Q: What surface of the target does the binder cover?

A: The target is a response regulator receiver protein from Allomuricauda, possibly one domain of it. The binder, a nanobody, covers a helical face bearing nonpolar side chains and lysines, along with a neighbouring loop. Structures and binding changes alike are computer predictions, not laboratory measurements.

Q: The target sequence is: MEKTIILVDDDPTFNWVSSKLIQKVSPDLKVKEFSNGRMALDFLQDNFNEKDHYTILLDINMPEMNGWEFMDAIEKSDWANSKSISVYIVSSSTDPSDMETARTYGLIKDYLQKPLNFDVVTDIVSQQ

The starting nanobody, numbered sequentially rather than by an antibody scheme, is: EVQLVESGGGLVQAGGSLRLSCVASGISSDLDFTAWYRQPPGNERDWVATIFDDESKYADSVKGRFTVSRDNAKNTLYLQMNSLEPEDTATYYCWDAERNIWGQGTLVTVSS

The predicted pose of the binder on its target:
Amino acid sequence: MEKTIILVDDDPTFNWVSSKLIQKVSPDLKVKEFSNGRMALDFLQDNFNEKDHYTILLDINMPEMNGWEFMDAIEKSDWANSKSISVYIVSSSTDPSDMETARTYGLIKDYLQKPLNFDVVTDIVSQQ
Amino acid sequence: EVQLVESGGGLVQAGGSLRLSCVASGISSDLDFTAWYRQPPGNERDWVATIFDDESKYADSVKGRFTVSRDNAKNTLYLQMNSLEPEDTATYYCWDAERNIWGQGTLVTVSS
Repeated sequence: MEKTIILVDDDPTFNWVSSKLIQKVSPDLKVKEFSNGRMALDFLQDNFNEKDHYTILLDINMPEMNGWEFMDAIEKSDWANSKSISVYIVSSSTDPSDMETARTYGLIKDYLQKPLNFDVVTDIVSQQ
Repeated sequence: EVQLVESGGGLVQAGGSLRLSCVASGISSDLDFTAWYRQPPGNERDWVATIFDDESKYADSVKGRFTVSRDNAKNTLYLQMNSLEPEDTATYYCWDAERNIWGQGTLVTVSS
């Protein structure tokens, strides 16, 4: 069983900072970075292994495919399920409507605010 | 107990330079993962620069003008800001990612 963290955010700064934080917490975890939902979805469709676990840290506002469009696509897929996929929304938004929308998706475990910190990442990786 | 205190802010003319300091107190280990953020008046807090161990990275808007550094003997982070522009006007905060602690901020005002 291989565990992979997938960072999906069009901000390369957030991806870099978050990747370094994850490496500090758990140096052996595999981290993949994507700048939009389309690229992340394509990677999963091409590389999904039902014996592995994928934790997706997902931004909302992105070009090509935003976070909600990504969630719509992944929940329609034949391969995504709660045993293999966990999603965390990671956003600067405090808008209650975004938090409420996140609750409508079964694969979304939590709504987190940027920036990520050591404790939050430790909790995420320990739940896998 | 653990505190971060920024200093070195002030009023400077465009084209000028400032050096900000962030002194950590009450810590038992090094400041290995720390960052500078800034909040322009009436705006959200924006990332400026991060230092992680021996690596550093900068926002595009400050590349080539700002340099982040660390002195572990003094538990201090620095932000050297050169070629300042009015758009750099903001309250600057340091942040410790491991302890999730923010300083109180230091105001930088760049006049035209």

Each trial is compared with the best design so far, the parent sequence. What happens with alanine 97 to tyrosine, in the binder's CDR3?

A: It scores level with the parent, and alanine stays. Ala97 makes a backbone-to-backbone hydrogen bond with target Phe118. Tyrosine keeps that bond and adds contact with target Val17 and Leu21, to no evident benefit.

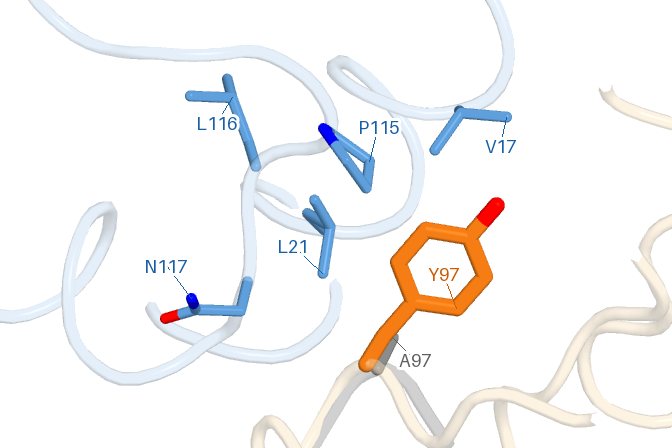
Alanine 97 to tyrosine near target Val17, Leu21 and Pro115 to Asn117, with the old side chain gray, the new one orange and target residues blue. In every panel, a dashed line is a polar contact in that particular model; the text goes by what most predictions agree on, which may be fewer bonds.

Q: And phenylalanine 33 to proline, in CDR1?

A: Predicted binding is far weaker. Phe33 rests against target Val17, Lys20 and Leu21, whereas the variant has no reliable placement. Proline lacks a backbone NH and restricts the chain, so it may distort the binder here.

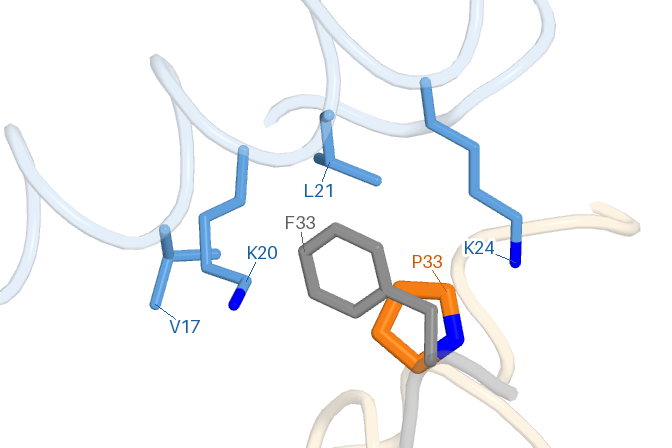
Phenylalanine 33 to proline, with target Val17, Lys20, Leu21 and Lys24.

Q: What about phenylalanine 52 to tyrosine in CDR2, with asparagine 100 to aspartate in CDR3?

A: The pair scores far below the parent. Phe52 lies along target Lys20 and Lys24, and Asn100 touches target Asn117. With a hydroxyl added to one and a charge to the other, the docking becomes uncertain. Either swap could be responsible.

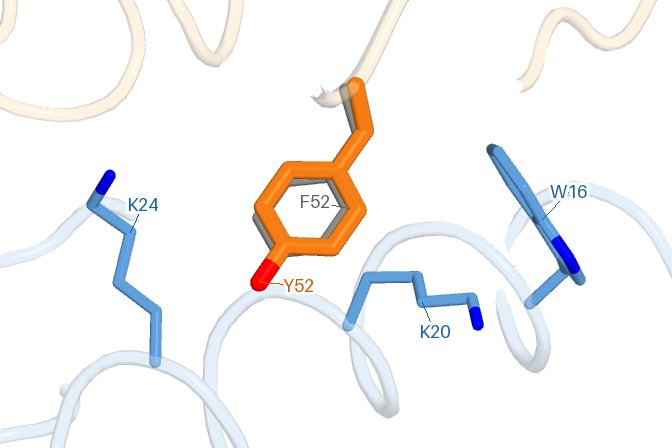
Phenylalanine 52 to tyrosine, with target Trp16, Lys20 and Lys24.

Q: Phenylalanine 33 to valine, together with alanine 97 to valine?

A: The modelled interface deteriorates. The binder shifts, and Val33 reaches only target Val17, while Val97 meets target Thr13 instead of bonding to Phe118. Binder Tyr37 gains hydrogen bonds to target Asp11 and Thr13, but binder Asp32 loses its salt bridge to target Lys24, and binder Trp95 leaves target Pro115.

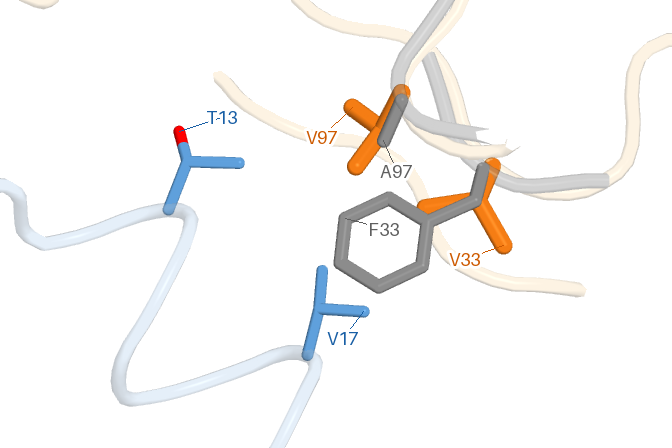
Phenylalanine 33 to valine and alanine 97 to valine, with target Thr13 and Val17 and the old binder laid onto the new pose.

Q: How does phenylalanine 52 to lysine fare?

A: It is far inferior by the score. The ring's contacts with target Lys20 and Lys24 give way to a complex with no dependable arrangement. A positive charge beside two lysines is probably repelled.

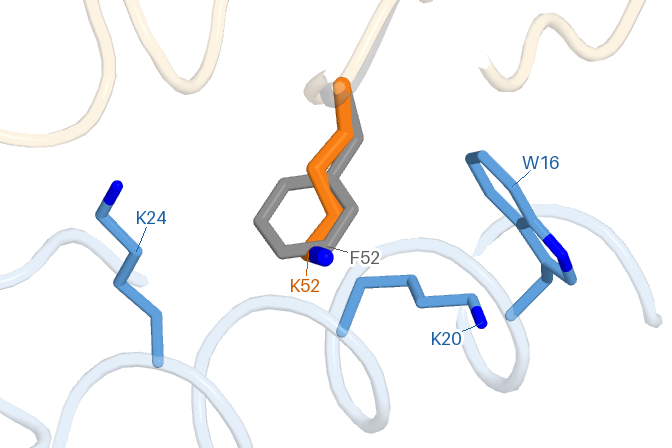
Phenylalanine 52 to lysine, laid onto the earlier design's pose, with target Trp16, Lys20 and Lys24.

Q: And threonine 50 to phenylalanine, in CDR2?

A: This variant is predicted to bind much more tightly and becomes the parent sequence. Threonine touches just Trp16 on the target, while the ring spans Thr13, Trp16 and Val17, plausibly burying more nonpolar surface. Binder Phe52 also moves onto target Trp16 and Val17, binder Phe33 trades Val17 for Lys24, and binder Asp32 loses its salt bridge.

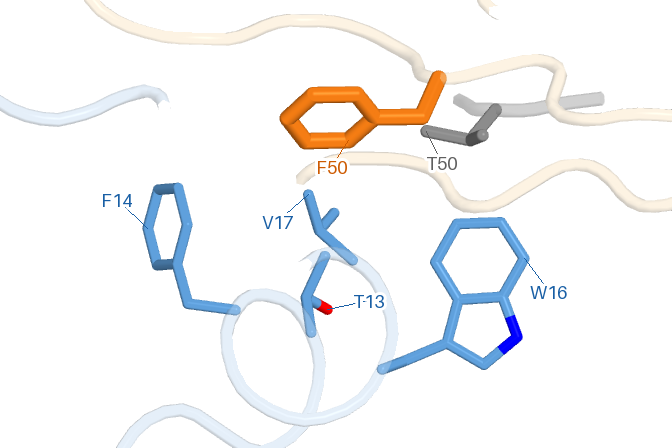
Threonine 50 to phenylalanine, with target Thr13, Phe14, Trp16 and Val17.

Q: What does tryptophan 95 to alanine do, in CDR3?

A: It scores far below the new parent. Trp95 covers Pro115, Leu116 and Asn117 in the target's loop. A methyl group presumably cannot replace that broad surface, and no convincing binding position emerges.

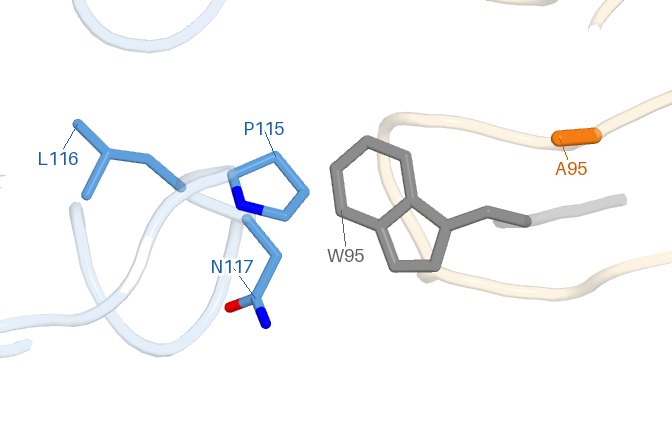
Tryptophan 95 to alanine, with target Pro115, Leu116 and Asn117.

Q: Phenylalanine 33 to methionine, plus tryptophan 95 to tyrosine?

A: Predicted binding is weaker. Met33 keeps the contacts with target Lys20, Leu21 and Lys24, and binder Asp32 regains its salt bridge, but Tyr95 holds only Pro115 of the target's loop. That suggests the smaller ring is the cost, though the pair cannot settle it.

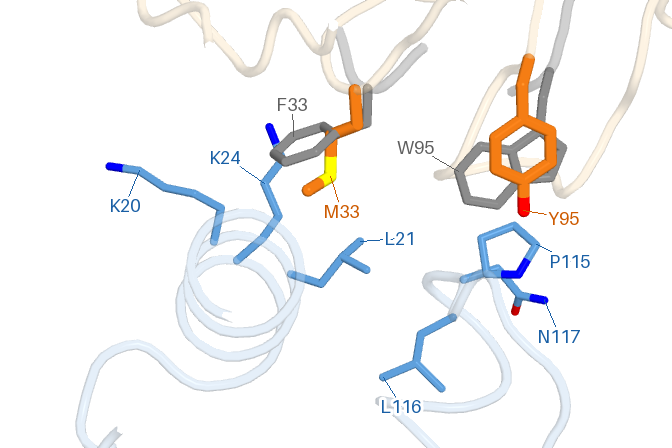
Phenylalanine 33 to methionine and tryptophan 95 to tyrosine, with target Lys20, Leu21, Lys24 and Pro115 to Asn117.

Q: What about phenylalanine 50 to aspartate?

A: The modelled interface deteriorates sharply. The ring's packing against target Thr13, Trp16 and Val17 is replaced by an uncertain pose. Burying a short, charged side chain on this largely nonpolar patch is likely costly.

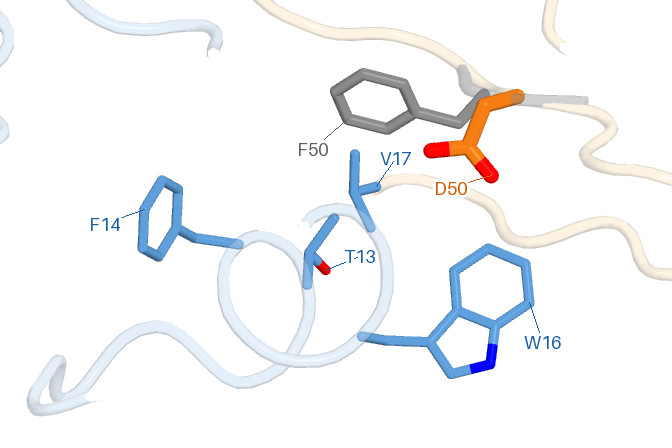
Phenylalanine 50 to aspartate, with target Thr13, Phe14, Trp16 and Val17.

Q: And phenylalanine 33 to leucine, combined with phenylalanine 50 to aspartate?

A: This too scores far below the parent. Both rings leave the target's helix, and the binder finds no reliable position. Asp50 alone has that effect, so little can be learned about Leu33.

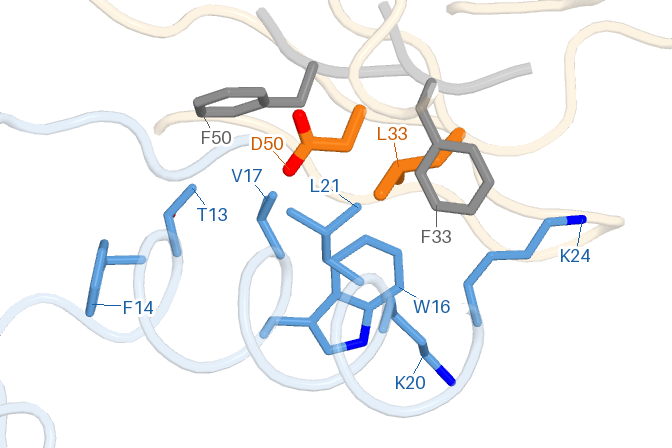
Phenylalanine 33 to leucine and phenylalanine 50 to aspartate, with the target stretch from Thr13 to Lys24.

Q: Glutamate 98 to methionine, in CDR3?

A: It is superior by the score and is carried forward. Glu98 forms a salt bridge with target Lys24 in the starting design, but in the parent it touches only target Phe118. Methionine contacts both. Its flexible, nonpolar chain probably suits the aromatic ring and the lysine's hydrocarbon stem better than an unpaired charge does.

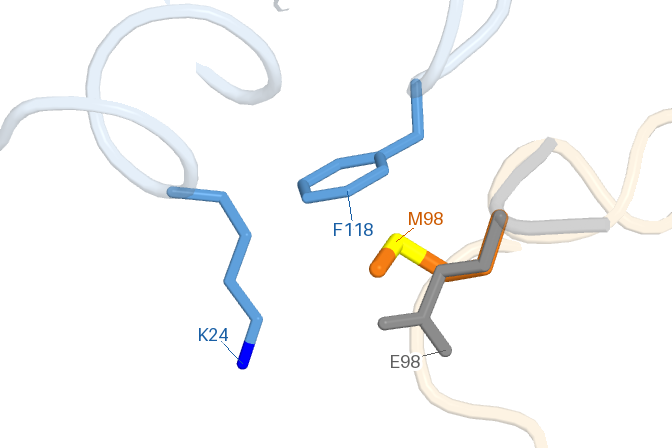
Glutamate 98 to methionine, with target Lys24 and Phe118.

Q: How about phenylalanine 52 to arginine?

A: Much weaker binding is predicted. Phe52 now nestles against target Trp16, Val17, Lys20 and Leu21. Arginine gives that up and brings its positive charge close to target Lys24, which supports the repulsion inferred for lysine at this position.

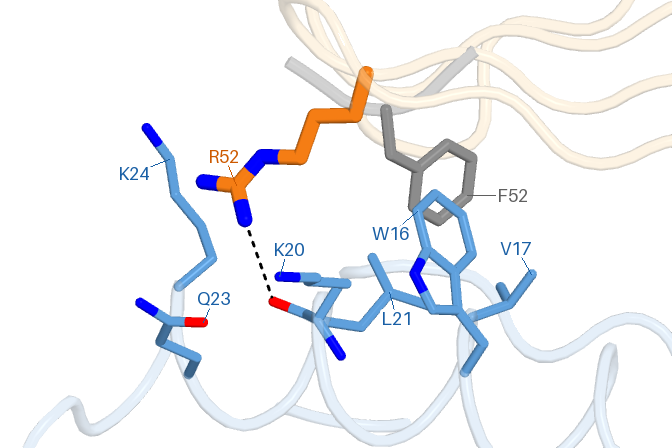
Phenylalanine 52 to arginine, with target Trp16, Val17, Lys20, Leu21, Gln23 and Lys24.

Q: And alanine 97 to valine on its own?

A: It scores far below the parent. Valine touches target Leu21 but loses the backbone bond to target Phe118, and binder Phe33 and Phe52 rearrange their contacts. Since the larger tyrosine is tolerated in the starting design, branching next to the backbone may matter more than bulk.

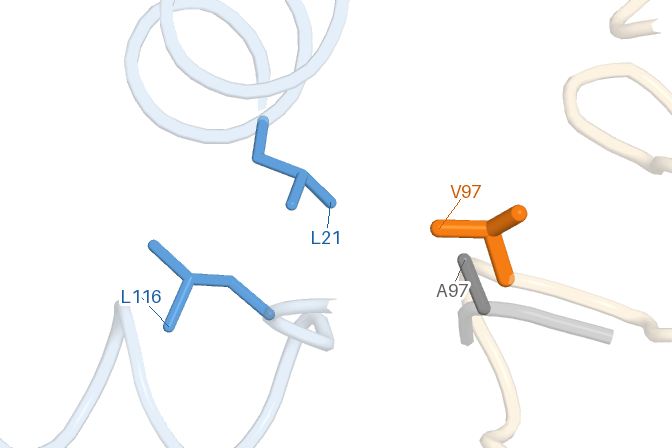
Alanine 97 to valine, with target Leu21 and Leu116.

Q: Phenylalanine 52 to isoleucine, with lysine 57 to arginine, both in CDR2?

A: The modelled interface improves, and both swaps enter the parent sequence. Ile52 keeps target Trp16, Val17 and Lys20 while releasing Leu21. Arg57 retains the lysine's contact with target Trp16 but not Thr13. Binder Asp53 gains a salt bridge to target Lys24, and binder Phe33 recovers target Val17. The gain may come from this resettling, and neither swap can be credited alone.

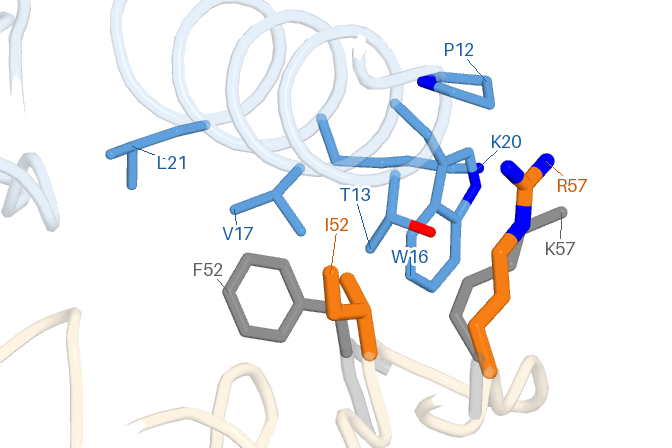
Phenylalanine 52 to isoleucine and lysine 57 to arginine, with target Pro12, Thr13, Trp16, Val17, Lys20 and Leu21.

Q: What about aspartate 32 to leucine in CDR1, with asparagine 100 to phenylalanine?

A: The pair is far inferior by the score. Asp32 only grazes target Lys24, and leucine makes no lasting contact. Phe100 touches target Asn117 as asparagine does, but binder Trp95 loses that residue. These small changes hardly explain so large a drop.

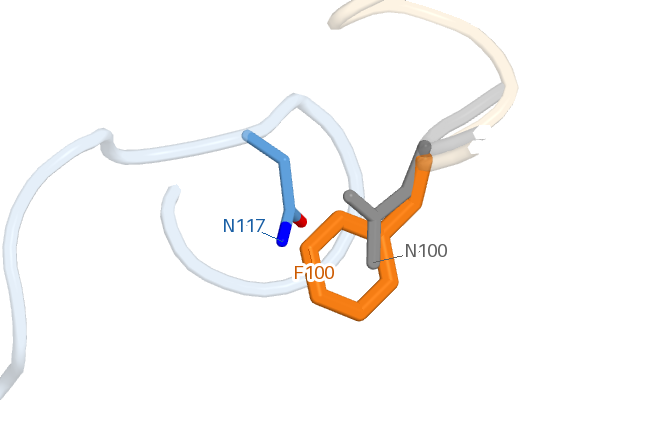
Asparagine 100 to phenylalanine, with target Asn117.

Q: Phenylalanine 33 to lysine?

A: Predicted binding is essentially unchanged, and the parent stands. Of the ring's target partners, Val17, Lys20, Leu21 and Lys24, lysine keeps only Lys20, and binder Asp53 loses its salt bridge. The contacts do not explain this tolerance.

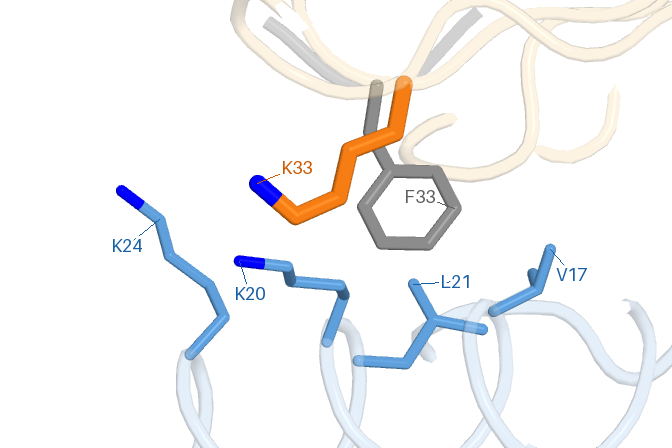
Phenylalanine 33 to lysine, with target Val17, Lys20, Leu21 and Lys24.

Q: And alanine 97 to leucine?

A: It is predicted to bind more weakly. The backbone bond to target Phe118 survives, but binder Phe33 loses target Val17, binder Trp95 loses target Leu116, and binder Asp53's salt bridge breaks. Leucine's shape may nudge its neighbours out of place, so keeping the bond appears insufficient.

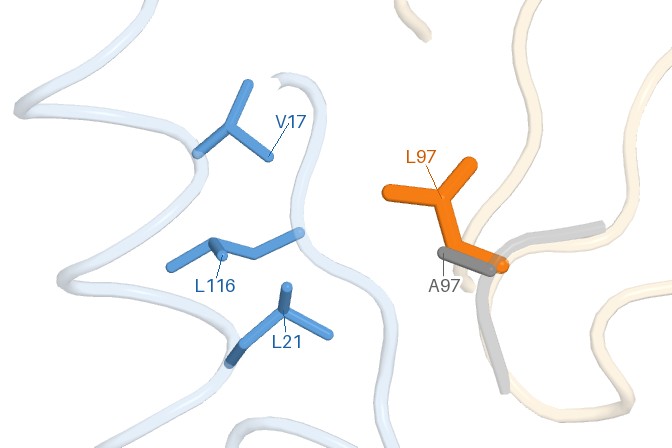
Alanine 97 to leucine, with target Val17, Leu21 and Leu116.

Q: Which design is best overall?

A: The one carrying threonine 50 to phenylalanine, glutamate 98 to methionine, phenylalanine 52 to isoleucine and lysine 57 to arginine. It scores far above the start, and its interface is modelled with confidence.

Its sequence is: EVQLVESGGGLVQAGGSLRLSCVASGISSDLDFTAWYRQPPGNERDWVAFIIDDESRYADSVKGRFTVSRDNAKNTLYLQMNSLEPEDTATYYCWDAMRNIWGQGTLVTVSS

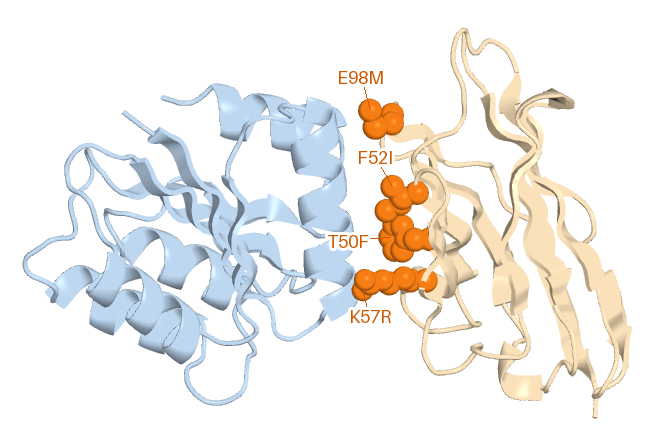
The whole final complex, target pale blue and binder pale orange, with side chains that differ from the start as orange spheres.

Q: What does this target want from a binder?

A: The predictions favor nonpolar cover for the target's Trp16 and Val17: an aromatic ring at binder position 50 and a hydrophobic residue at 52, where isoleucine does well alongside Arg57. Binder Asp53 and Glu55 supply negative partners for target Lys24 and Lys20. Across the target's Pro115 to Phe118, the favored binder residues are a broad tryptophan at 95, alanine at 97 with its backbone hydrogen bond, and methionine at 98. Binder position 33 touches much of the helix yet tolerates lysine.

They disfavor aspartate at binder position 50, positive charge at 52, proline at 33, a smaller side chain at 95, and valine or leucine at 97. Both paired swaps involving binder Asn100 also score far lower, so keeping it is the cautious choice.